A leucine on an exposed strand lies at the center of this site on a PilZ domain-containing protein from Pseudomonadota, offering a binder both a hydrophobic side chain and a backbone to hydrogen-bond with. All structures here are computer models, and the effects on binding are predicted from them, not measured.

Target sequence: MGIESRRQARRTVPGMMEVYDTITEEPVGYVGNVSVGGMLLIANRTLTDDALYQFRFALPDDMGDTLPLEVGAHVLWVDDASAPGQSWAGLRFLGLSPEVTRRLRWWTEQESQTP

Starting minibinder, 78 residues: SSLKEQVEAYAEEAKKSIEGAQALLSFLVKIIEEHPELRSLLRELAFEVHGGKPKSGITVEQLIELAEKLAKELEKRQ

Folding the sequences together gives this model.
Amino acid sequence: MGIESRRQARRTVPGMMEVYDTITEEPVGYVGNVSVGGMLLIANRTLTDDALYQFRFALPDDMGDTLPLEVGAHVLWVDDASAPGQSWAGLRFLGLSPEVTRRLRWWTEQESQTP
Amino acid sequence: SSLKEQVEAYAEEAKKSIEGAQALLSFLVKIIEEHPELRSLLRELAFEVHGGKPKSGITVEQLIELAEKLAKELEKRQ
């Protein structure tokens, strides 16, 4: 029984959930998939391996409102070979508040459903 | 404590762990929100620690350097 392997649901995001760098206020890409503990970022620029970032993106809540959340992120790996002008980065979240954790858990445990 | 003293305290915690470094980064973001007049200063200092390149990602070492430079500037502005 592989129940422990399912403790952190990971949800693929099929739409354009845009990610902003909180410090520069510039868009940096889109969420590829996300879990409570981290995300795959599909970026339009190369992120720095092992660097820290503060990101903002928006998730729908259980009332149907799309609300922003901010996360600290540590870049665990970068893959620039995917396509010209595109870079993938695996991120671990850092310093999540209980509320941000709750919102990520709720979103990642839902079926992909509209609004 | 003064803003300078808070920055220095966060810098010391950043030297101890990655979690401390992230807390420092989060605190600097809050400084911009609460003191928008410091945004251009922080942007300039970030530019300096990145060797004159417009980058946003920051290593722990660069972040500590940024905080130390900020503390010096805050002392001047008492």

That leucine is the target's L52. The binder's second helix lies across it, presenting I18, Q22, L25, S26 and V29 to the site. A binder loop adds hydrogen bonds from S56 to target D21 and between the backbones of I58 and target L52. Each design changes the parent sequence, meaning the best binder so far, and is compared with it.

## Design 1: G57V

G57, in the binder loop, only grazes target A51, L52 and Y53. Changing it to valine is expected to reduce affinity sharply, and the model no longer places the binder with confidence. The loop may need glycine's backbone freedom, or may lack room for a side chain.

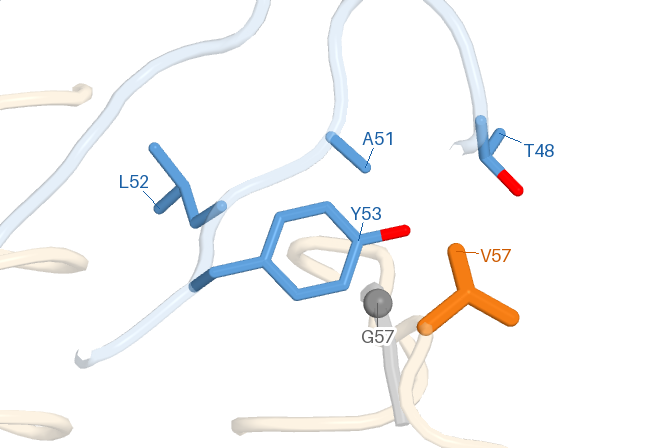
G57V beside target T48, A51, L52 and Y53, with the old residue in gray, the new one in orange and the target's in blue. These views use one predicted model apiece and draw its polar contacts as dashes; the description keeps to bonds found in a majority of the models.

## Design 2: V60W

V60W puts a large ring on the binder's fourth helix, where valine makes marginal contact with target L52. The result is a poorer predicted binder. Tryptophan finds no lasting contact with the target, so its bulk probably has to be accommodated with nothing gained in return.

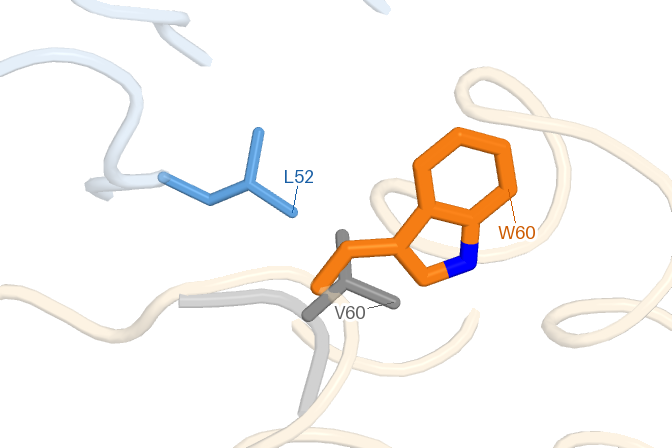
V60W with target L52.

## Design 3: I18K

Binder I18 rests against target L52, H74 and L94. Lysine in its place is computed to be unfavorable. K18 keeps L52 and H74 and forms a salt bridge with target D50, but loses L94, and the bond from binder S56 to target D21 also disappears. The new charge pair apparently cannot repay the lost hydrophobic fit.

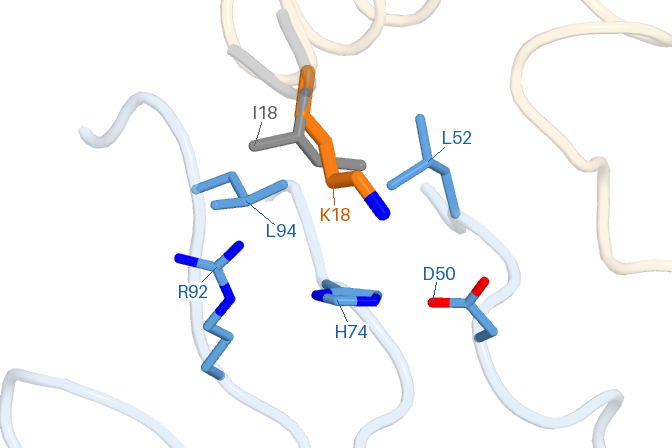
I18K among target D50, L52, H74, R92 and L94.

## Design 4: Q22R

Q22R replaces a glutamine that hydrogen-bonds to target Q54 and lies against G72 and L94. This design is a far poorer predicted binder, with no reliable bound arrangement. A likely reason is that the surface around G72 and L94 offers little to compensate a partly buried charge.

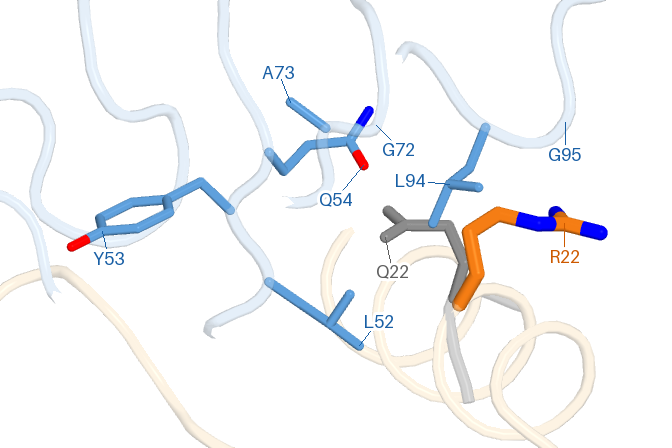
Q22R near target L52, Q54, G72, A73 and L94.

## Design 5: A21V

A21V enlarges a second-helix residue that just reaches target L52. A large loss of affinity is expected, and the binder's position on the target becomes uncertain. Alanine may be what lets the helix approach L52 closely, whereas valine branches near the backbone and is also less suited to helices.

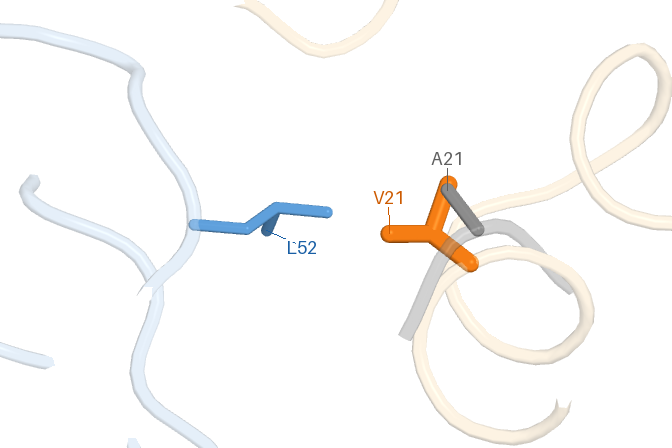
A21V laid onto the parent's pose, with target L52.

## Design 6: I18S

I18S puts a small polar residue where isoleucine covers target L52, H74 and L94. The change is computed to be strongly unfavorable, and no convincing complex emerges. Lysine's milder penalty suggests that this position needs nonpolar bulk, which a lysine chain partly supplies and serine cannot.

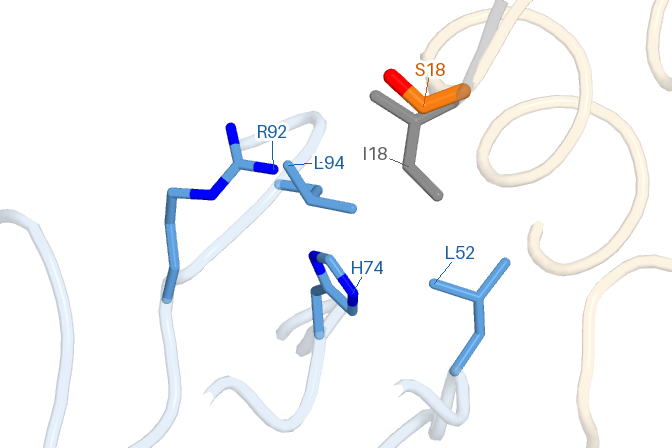
I18S facing target L52, H74, R92 and L94.

## Design 7: Q22K

Lysine now replaces binder Q22, the residue bonded to target Q54 and set against G72 and L94. Predicted affinity falls steeply, and the model cannot settle on a binding mode. Since arginine behaves the same way, the shared positive charge is the likely cause.

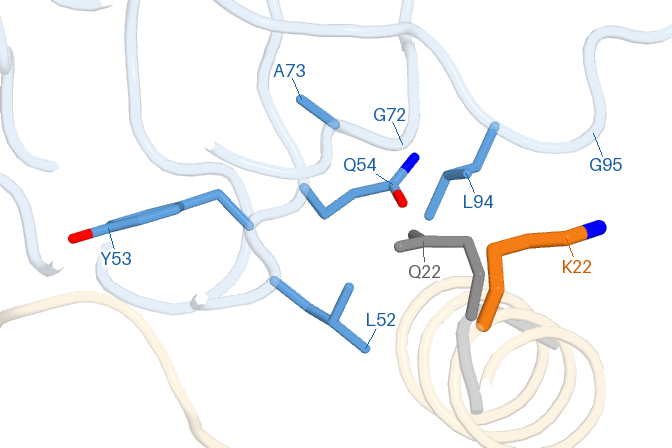
Q22K near target L52, Q54, G72, A73 and L94.

## Design 8: I58R

I58R alters the loop residue whose backbone pairs with that of target L52. It is expected to reduce affinity. The backbone hydrogen bond survives and binder L63 gains contact with L52, so the contacts do not explain the loss. A hydrophobic side chain here may help hold the loop in shape.

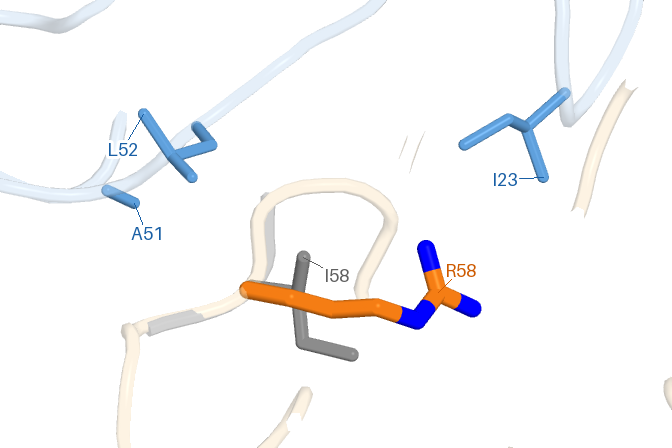
I58R with target I23, A51 and L52.

## Design 9: E33M

E33M removes a charge from the second helix, at a position with no persistent target contact. Predicted affinity is essentially unchanged. Methionine does not engage the target either, which suggests a peripheral position. The starting design remains the parent sequence.

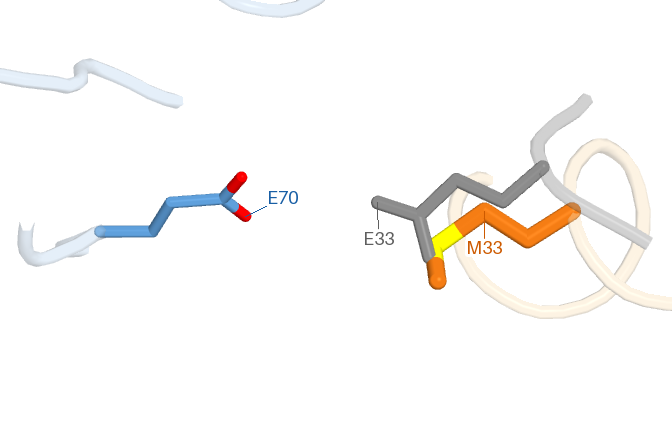
E33M with target E70.

## Design 10: Q22M

Q22M exchanges the glutamine that bonds to target Q54 and touches G72 and L94 for a nonpolar chain of similar length. The change is expected to enhance affinity and enters the parent sequence. M22 gives up the hydrogen bond, keeps G72 and L94, and adds target L52 and A73. This patch seems to reward flexible, uncharged packing more than a polar link to Q54.

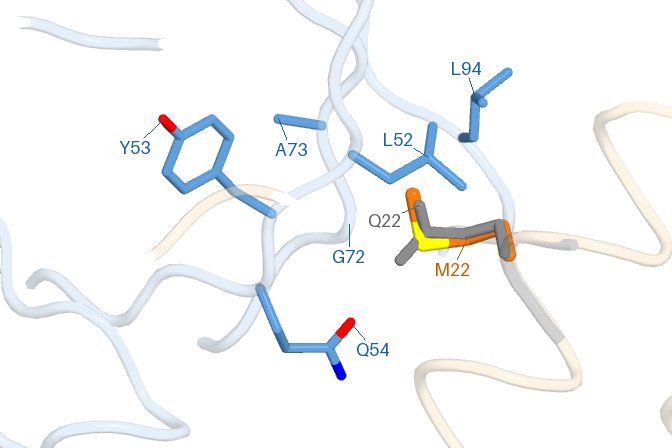
Q22M among target L52, Q54, G72, A73 and L94.

## Design 11: M22W

M22W enlarges the new methionine, which nestles against target L52, G72, A73 and L94. This is computed to be highly unfavorable. Tryptophan touches Q54, G72 and L94 but loses L52 and A73. Binder L25 also leaves target Y53, and binder S26 loses its bond to Q54. The rigid ring probably pushes the helix out of its seat.

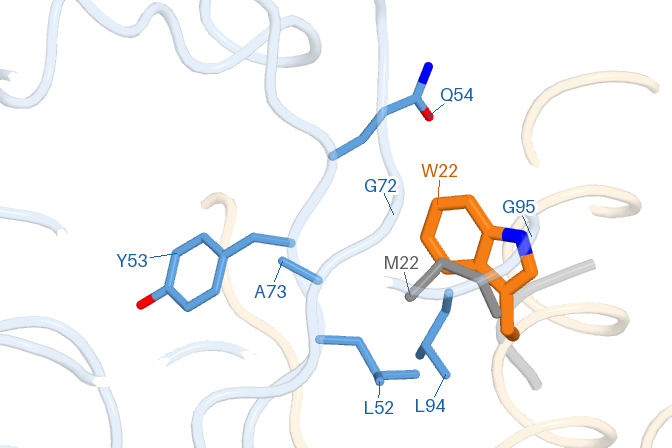
M22W among target L52, Y53, Q54, G72, A73 and L94.

## Design 12: L25W

Binder L25 sits on target L52 and Y53, and tryptophan there makes a poorer predicted binder. W25 keeps both and adds target I23 and Q54, but its neighbors on the helix pay: M22 loses A73, S26 its bond to Q54, and V29 its contact with I23. One oversized residue appears to spoil the fit of the whole face.

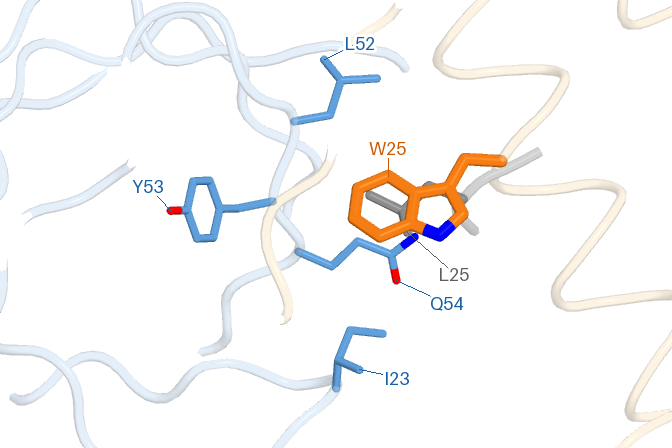
L25W against target I23, L52, Y53 and Q54.

## Design 13: L66A

L66A trims a fourth-helix leucine that has no stable contact with the target. The change is computed to be neutral and is not kept. Alanine also stays clear of the target, and although binder F47 now meets target I23, that brings no evident benefit.

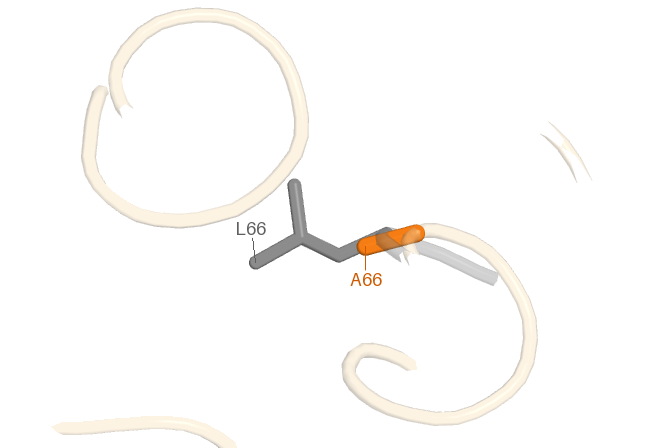
L66A, with no target residue close enough to be drawn.

## Design 14: S56H

S56H changes a loop serine that, in the current parent sequence, only brushes target D21, T24 and Y53. Expected affinity stays about level, so serine is retained. H56 lies against target R45 and Y53, hydrogen-bonds to R45, and makes backbone hydrogen bonds to T48 and Y53, while binder L25 gains target I23. Such polar bonds may do little more than replace bonds to water.

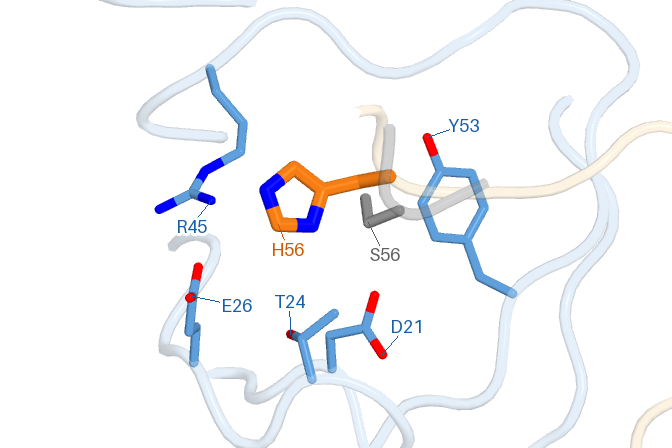
S56H near target D21, T24, E26, R45 and Y53.

## Design 15: S56V

Valine replaces the same serine, with its light contacts to target D21, T24 and Y53. This design is a poorer predicted binder. V56 leans on Y53, but its side chain cannot hydrogen-bond. Given that histidine is tolerated, the position probably prefers a polar residue, or dislikes branching next to the backbone.

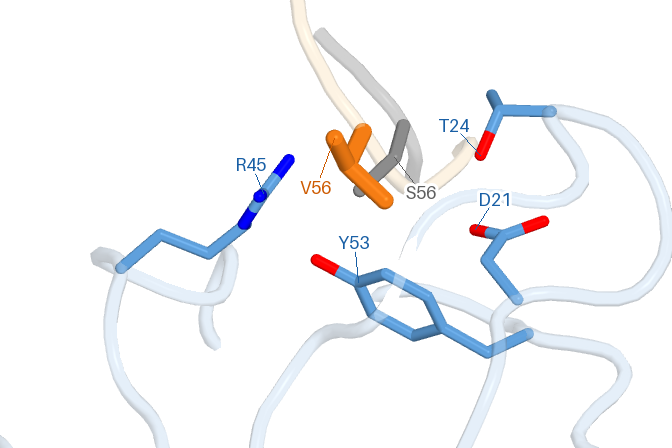
S56V near target D21, T24, R45 and Y53.

## Design 16: I58F

I58F puts an aromatic ring on the loop residue that pairs with the backbone of target L52. The change is computed to be favorable and joins Q22M in the parent sequence. The backbone bond persists, and elsewhere binder R39 forms a salt bridge with target E25. The ring itself gains no target contact, so the benefit may be indirect, perhaps through hydrophobic support of the loop that arginine cannot give.

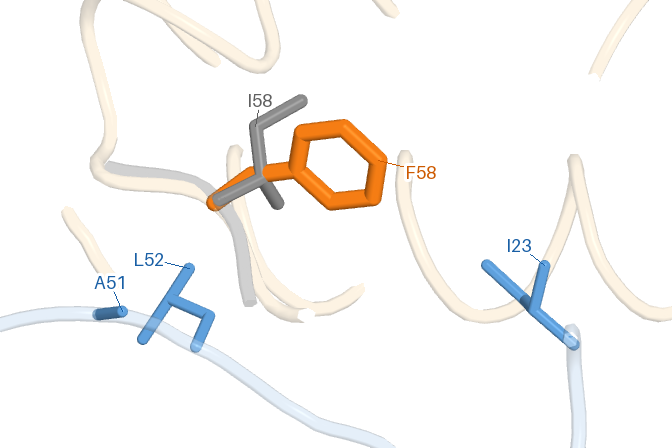
I58F with target I23, A51 and L52.

## Design 17: G57L

G57L adds a side chain where glycine skims target A51, L52 and Y53. It is expected to reduce affinity greatly and is dropped. L57 contacts target T48 and Y53, binder L25 reaches target Q54, and binder R43 pairs with target E25. However, binder I18 loses target L94, and binder S56 touches target D21 without hydrogen-bonding to it. As with valine, a side chain here likely distorts the loop and shifts the binder.

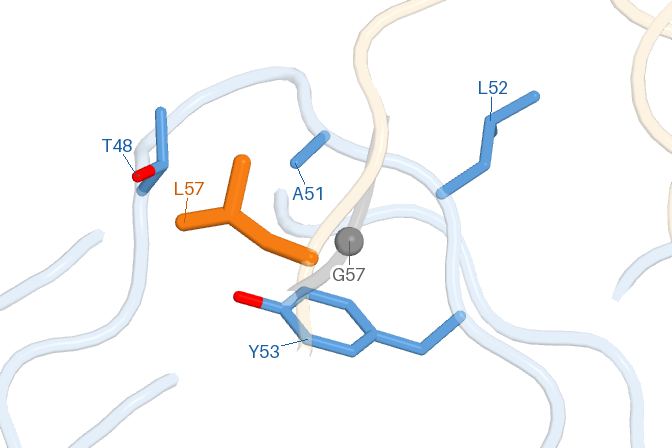
G57L beside target T48, A51, L52 and Y53.

## The resulting binder

The best design carries Q22M and I58F and is a far better predicted binder than the start, with a confidently modelled interface.

Final sequence: SSLKEQVEAYAEEAKKSIEGAMALLSFLVKIIEEHPELRSLLRELAFEVHGGKPKSGFTVEQLIELAEKLAKELEKRQ

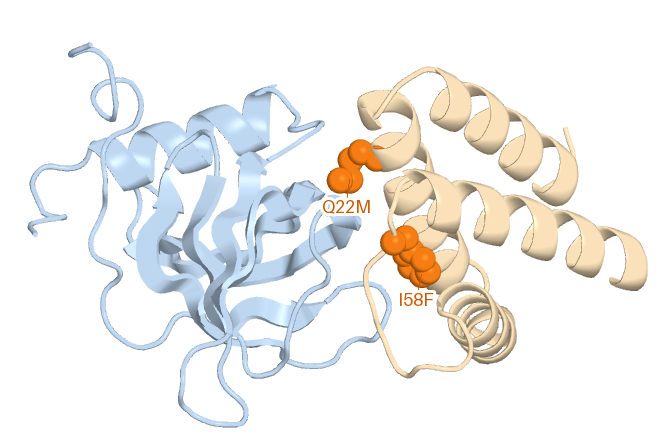
The whole final complex, with the target in pale blue, the binder in pale orange and the changed side chains, M22 and F58, as orange spheres.

The predictions favor a helix that covers target L52 and its surroundings with medium-sized hydrophobic side chains. On the binder, that means isoleucine at 18 against target H74 and L94, methionine at 22 against G72, A73 and L94, and leucine at 25 against Y53, with a small alanine at 21. Binder S26 bonds to target Q54, V29 rests on target T22, I23 and Q54, and R39 pairs with target E25, although these positions are not themselves varied.

In the binder loop, the predictions favor serine or histidine at 56, glycine at 57, and phenylalanine at 58 with its backbone bonded to target L52. Positions 33 and 66 tolerate the changes tried, even though binder E33 ends up near the like charge of target E70.

The changes to avoid are positive charge at 18, 22 or 58, a small polar residue at 18, tryptophan at 22, 25 or 60, valine at 21 or 56, and added bulk at 57. Extra contacts alone do not raise predicted affinity here, and the models favor side chains that fit without displacing their neighbors.